# Fitting a helical minibinder to a bacterial SH3 domain-containing protein

An isoleucine on a short helix sits in the middle of this binding site, ringed by loops and strands. The target is a bacterial dipeptidyl-peptidase SH3 domain-containing protein from Sphingomonadales, and the binder is a 63-residue miniprotein that faces it with helices 2 and 3. Every structure and binding effect here is a computational prediction, with no experiment behind it.

Target sequence: MRADLLPSDVPTDLTERDFPLARPSEALDPLRRPVRGDLAHIRCAGRIFVPHYAVPMPHRLTDTATLVRAARAEAEALAELAQGTLFNVLDIAGGWAWGQVDEDGLVGYLPMTALVAL

Starting binder: SSPEEVRARIIEYIENAPGLSARQRRAVMREAFRIVREHAEDLEMLERFYEGLKRAVAQLAAQ

Each step mutates the best design so far, the incumbent, and is compared with it. Mutations are always in the binder, and residues of the target are marked as such.

## Helix 2 and the stretch from target Val55 to Pro58

Step 1 is V28M, at a helix 2 valine that rests against target Val55. The mutation is predicted to destabilize the complex. Met28 keeps that contact, but binder Leu60 loses its hold on the same valine, and binder Arg30 loses a hydrogen bond to the backbone of target Pro56. The longer side chain probably crowds a snug spot.

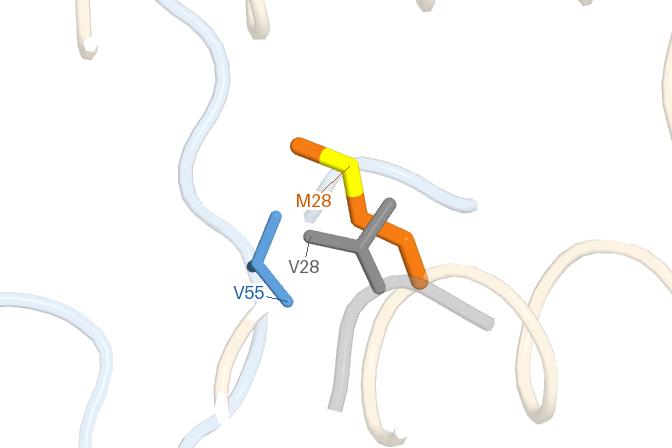
V28M beside target Val55, with the old side chain in gray, the new one in orange and target residues in blue. Throughout, dashed lines are the polar contacts of just the one model drawn; the text counts only contacts that most of the models share.

Step 2 combines A27R/G52N/L53M. Ala27 lies against target Met57, while on helix 3 Gly52 grazes target Ile42, Ala45 and Tyr53, and Leu53 grazes Ile42. By the model, this variant is less likely to bind. Arg27 forms a salt bridge with target Glu103, Asn52 hydrogen-bonds to the target Ala45 backbone, and Met53 meets Ile42. However, the binder shifts and sheds existing contacts, which may outweigh these gains.

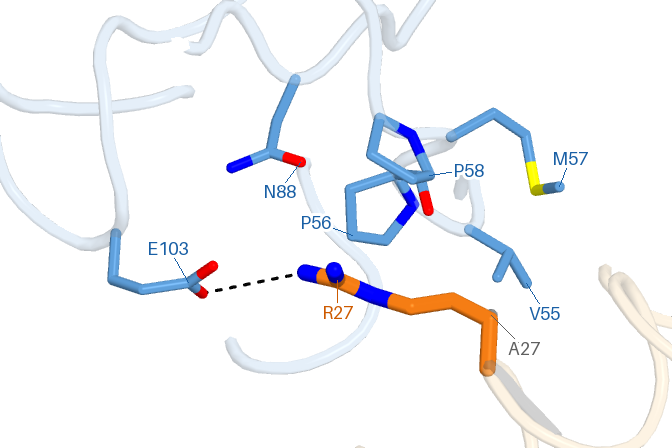
A27R near target Val55, Pro56, Met57 and Glu103, with the old binder laid onto the new pose.

Step 3 takes A27R alone, again replacing the alanine on target Met57. It is expected to hurt. Arg27 reaches target Glu103 and Asn88 but leaves Met57, and the binder moves, breaking the bond from its Arg30 to target Pro56. A salt bridge apparently does not repay the cost of fitting a long side chain here.

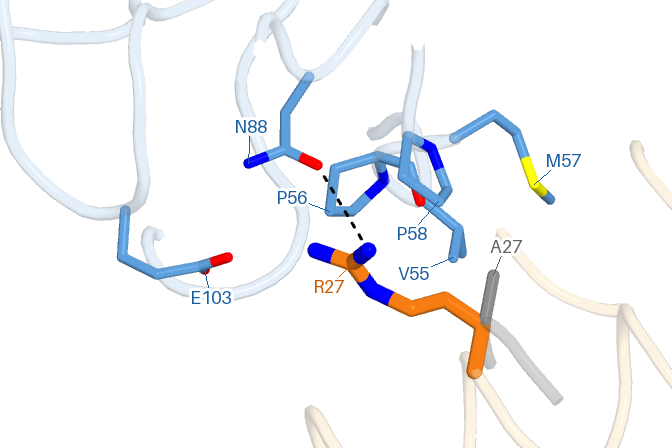
A27R among target Val55, Pro56, Met57, Asn88 and Glu103.

Step 4 is R23A/A27M/M45K. Arg23, on helix 2, shares target Met57 with Ala27 and hydrogen-bonds to the target Leu118 backbone; Met45, on helix 3, covers target Gly46 and Arg47. The modelled interface deteriorates sharply. In a shifted pose, Ala23 has no lasting contact, Met27 lies on target Pro56 and Pro58, and Lys45 keeps only Gly46. Both ends of the interface loosen, though no single mutation can be blamed.

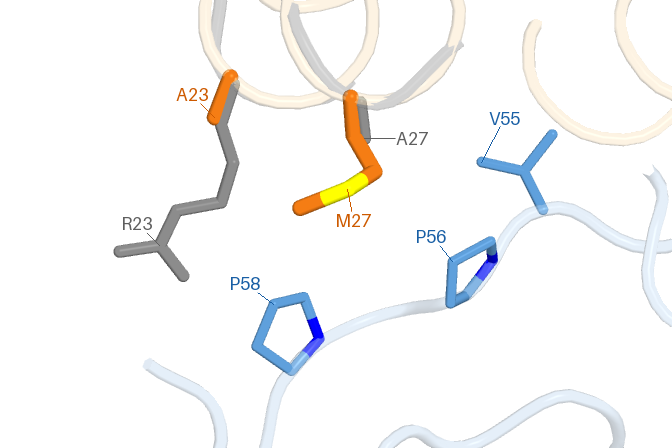
A27M and R23A with target Val55, Pro56 and Pro58, the old binder laid onto the new pose.

## The loop around target Gly46 and its surroundings

Step 5, R48N, replaces a helix 3 arginine that touches target Gly46 and hydrogen-bonds to its backbone. This is predicted to stabilize the complex, and the variant becomes the incumbent. Asn48 stays against Gly46 without the hydrogen bond. The contacts do not explain the gain, although a shorter, neutral side chain may suit a loop that carries its own positive charge, target Arg47.

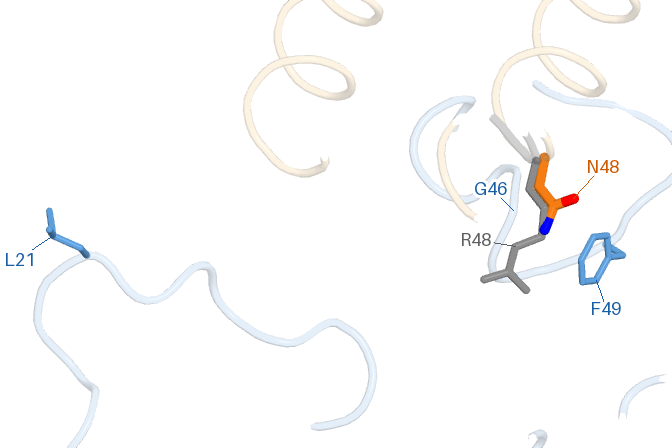
R48N with target Leu21, Gly46 and Phe49.

Step 6 is R30L/E38T/M45K. In the incumbent, Arg30 pairs with target Glu103 and Glu38 with target Arg23, both from helix 2, while Met45 still covers the loop. The variant is far less likely to bind, by the model. None of the new residues holds a steady contact, and the shifted binder loses packing on target Ile42 and Tyr53. Removing two salt bridges and a nonpolar contact together is a plausible cause.

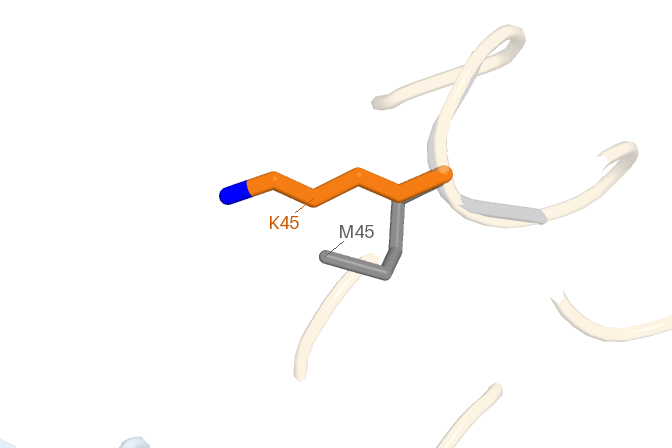
M45K with the old binder laid onto the new pose and no target residue near enough to draw.

Step 7 pairs V28A/A40P. Val28 sits on target Val55, and Ala40, in the loop between helices 2 and 3, has no regular partner. The modelled interface improves, so both mutations are kept. Ala28 still touches Val55, and binder Arg23 and Gln24 gain packing on target Leu118 and Met57, respectively, though some contacts elsewhere lapse. Alanine may let the helix settle closer, or proline may stiffen the loop; this step cannot separate the two.

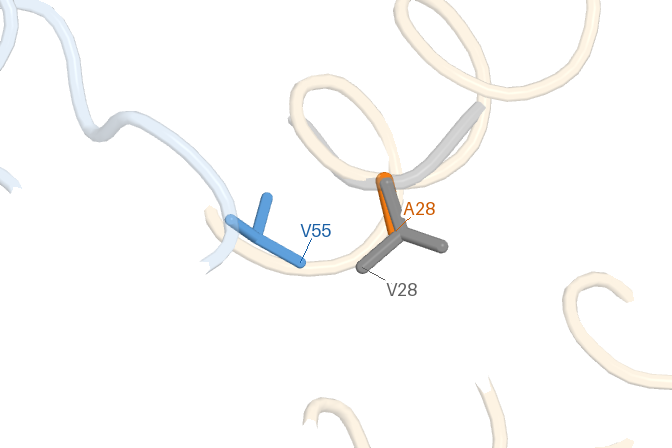
V28A next to target Val55.

Step 8 is R30E/N48W/R55K. Arg30 pairs with target Glu103, Asn48 touches target Gly46, and Arg55, on helix 3, lies on target Tyr53 and bonds to the Pro51 backbone. The combination is expected to hurt severely. No reliable pose emerges, so new contacts cannot be read. Glu30 could repel Glu103, and tryptophan could be too bulky for the loop.

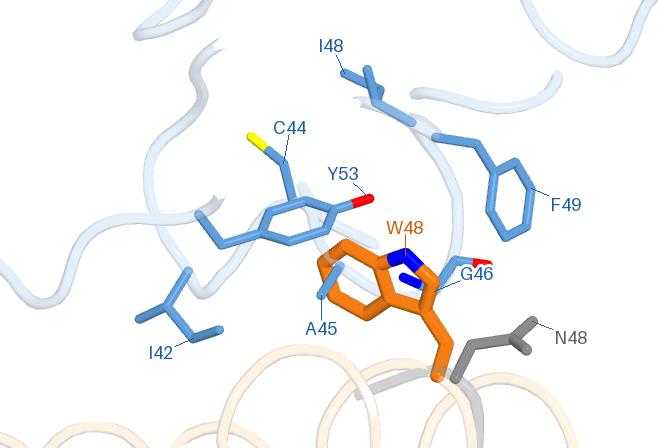
N48W laid onto the earlier design's pose, near target Ile42, Ala45, Gly46, Phe49 and Tyr53.

Step 9, Q24N/M45T, shortens the helix 2 glutamine on target Met57 and the methionine on target Gly46 and Arg47. It is predicted to destabilize the complex greatly. The binder docks differently: Asn24 retains Met57, but Thr45 only skims target Ala45 and Gly46. Threonine's shorter reach and weaker preference for helices make it the likelier cause, though it is not tested alone.

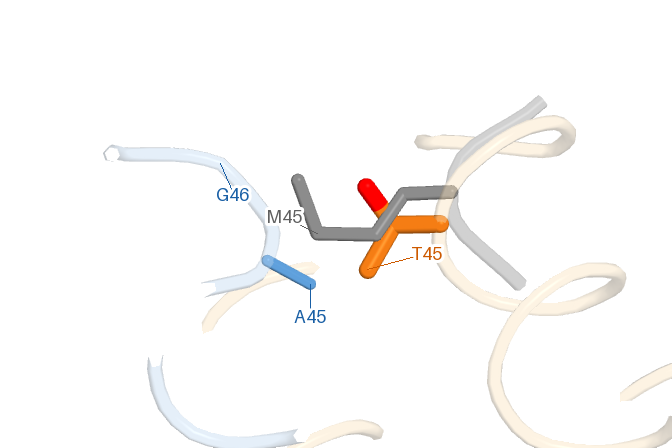
M45T near target Ala45 and Gly46, with the old binder laid onto the new pose.

## The edges at target Leu118 and Glu103

Step 10 is R23L. Binder Arg23 now lies along target Met57, Ala117 and Leu118 and bonds to the Leu118 backbone. The modelled interface deteriorates. Leu23 touches target Pro58 and Leu118 but cannot make the hydrogen bond, and binder Ala27 and Leu60 lose their contacts. Leucine's packing seems too limited to replace what arginine supplies.

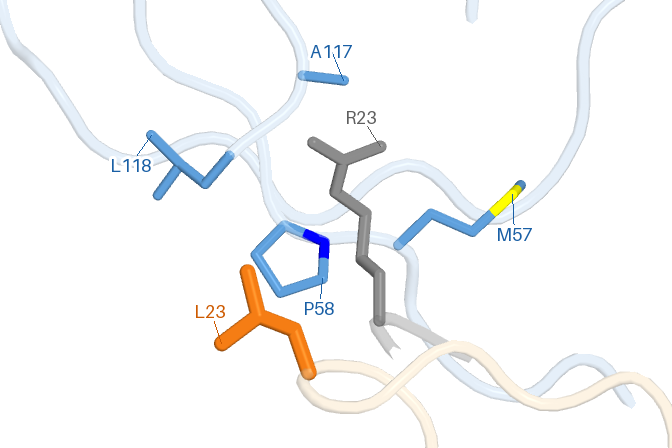
R23L with target Met57, Pro58, Ala117 and Leu118.

Step 11 brings R34Y/N48S. Arg34, on helix 2, forms a salt bridge with target Glu103 despite lying near target Arg23 and Arg43, and Asn48 rests on target Gly46. The model makes this variant less likely to bind. The pose slips, leaving Tyr34 only brushing Glu103 and Ser48 only brushing the loop. The lost bridge and thinner packing may outweigh any relief from charge repulsion.

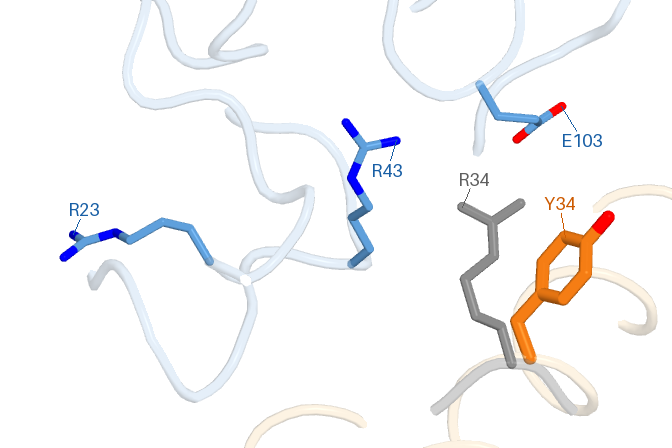
R34Y among target Arg23, Arg43 and Glu103.

Step 12, R23F/F49I, changes the arginine bonded to target Leu118 and the helix 3 phenylalanine on target Ile42. Predicted stability is essentially unchanged, and the incumbent stays. Phe23 spreads over target Met57, Pro58, His59, Ala117 and Leu118, while binder Arg26 takes over the backbone bond. Ile49 trades Ile42 for target Ala45. Gains and losses may cancel.

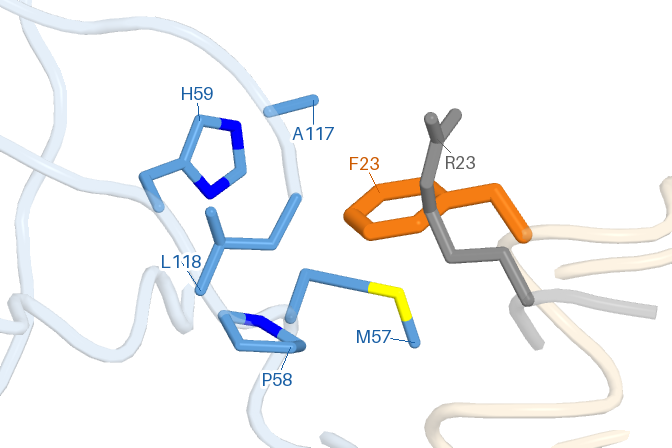
R23F against target Met57, Pro58, His59, Ala117 and Leu118.

## The centre around target Ile42 and its rim

Step 13 is G52A, at the glycine that only grazes target Ile42, Ala45 and Tyr53. It is expected to help and is carried forward. Ala52 now packs against Tyr53. Its methyl group probably fills a small gap, and alanine also supports a helix better than glycine does.

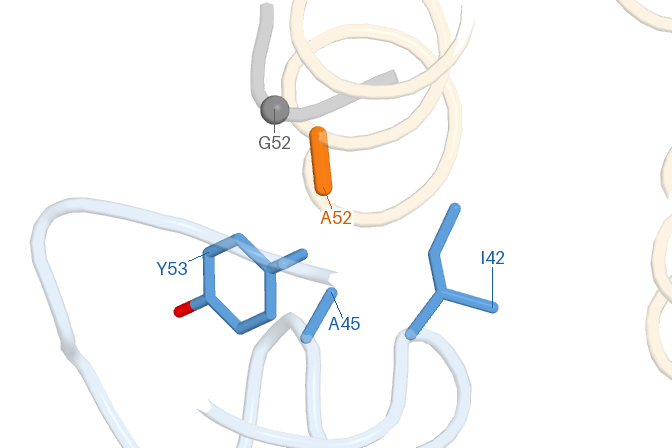
G52A with target Ile42, Ala45 and Tyr53.

Step 14, E44A, removes a helix 3 glutamate with no steady target partner. The mutation is predicted to destabilize the complex substantially. Ala44 has no partner either, yet the binder shifts, and helix 2 gives up contacts with target Met57 and Ala117. Direct contacts do not account for this; the acid may matter for overall charge or for the binder's own structure.

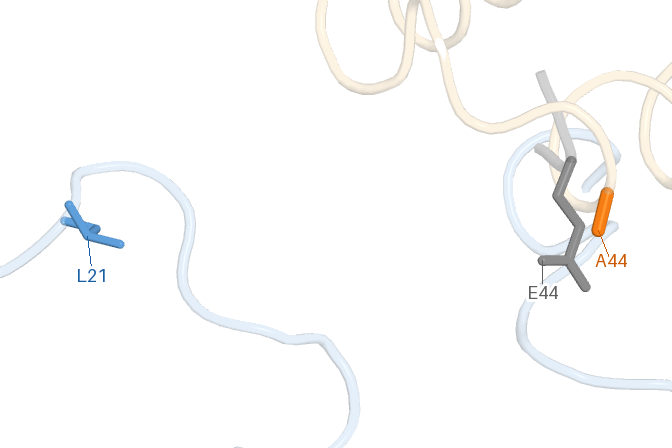
E44A near target Leu21.

Step 15 is R23Q, returning to the arginine on target Met57, Ala117 and Leu118. By the model, binding is about as likely as before, so the incumbent remains. Gln23 loses the packing but keeps the hydrogen bond to Leu118, suggesting that this position does not need a positive charge.

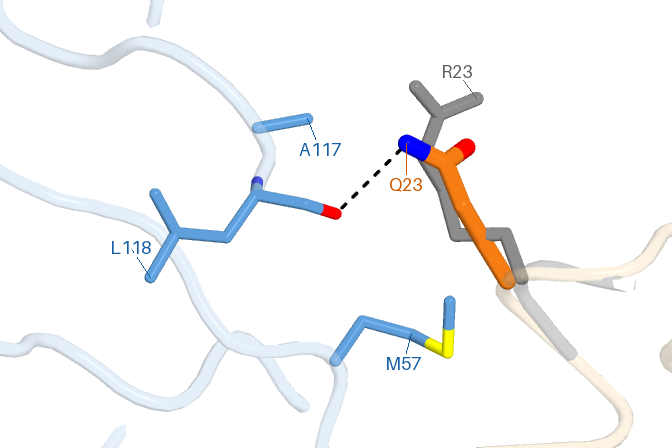
R23Q with target Met57, Ala117 and Leu118.

Step 16 combines F33R/I35Y/L53V. Phe33 and Ile35, on helix 2, have no consistent target contact in the incumbent, while Leu53 touches target Ile42. The modelled interface improves, and all three mutations are kept. Tyr35 lies against target Arg43 and hydrogen-bonds to the Ala45 backbone, whereas Arg33 finds no partner. Val53 draws back from Ile42 as binder Ala52 reaches it. Tyrosine's ring and hydroxyl offer the clearest explanation, but its share is not isolated.

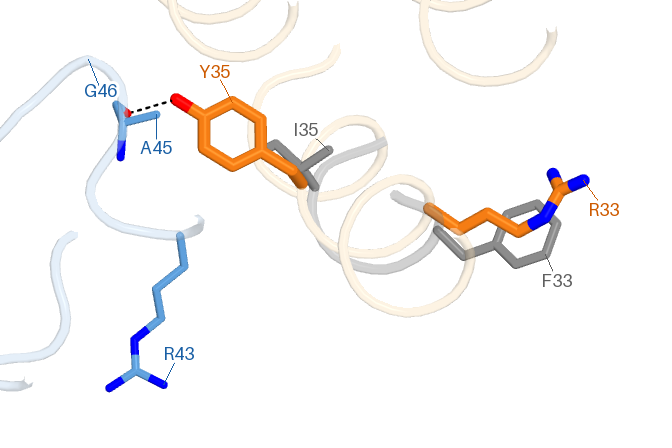
I35Y and F33R with target Arg43, Ala45 and Gly46.

## What this target wants

The best design overall carries V28A/F33R/I35Y/A40P/R48N/G52A/L53V. It has a confidently modelled interface and is far more likely to bind than the starting design, by the model.

Final binder: SSPEEVRARIIEYIENAPGLSARQRRAAMREARRYVREHPEDLEMLENFYEAVKRAVAQLAAQ

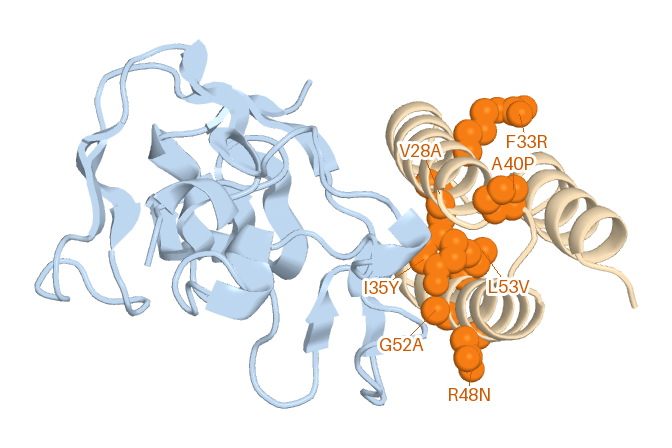
The whole final complex, with the target in pale blue, the binder in pale orange and side chains that differ from the start as orange spheres.

The predictions favor small side chains where the binder's helices press close: Ala27 on target Met57, Ala28 on target Val55, and Ala52 on target Ile42 and Tyr53. Binder Glu31 and Phe49 also cover Ile42, and Leu60 shares Val55. At the target's Gly46 loop, the favored design uses neutral Asn48, nonpolar Met45 and Tyr35, whose hydroxyl can bond to exposed backbone. The support for Ala28, Met45 and Tyr35 comes from combined mutations.

At the edges, the predictions favor keeping binder Arg34 opposite target Glu103, along with Arg30. Binder position 23 does best with a side chain that bonds to the target Leu118 backbone, such as arginine or glutamine; phenylalanine is tolerated alongside F49I, where a neighbour supplies that bond.

They argue against long side chains at binder positions 27 and 28, leucine at 23, and removing Glu44 despite its lack of contacts. Every variant that replaces Arg30 or Met45 also fares much worse, though always with other mutations present. Above all, they favor a close fit in the existing pose over extra contacts that push the binder out of place.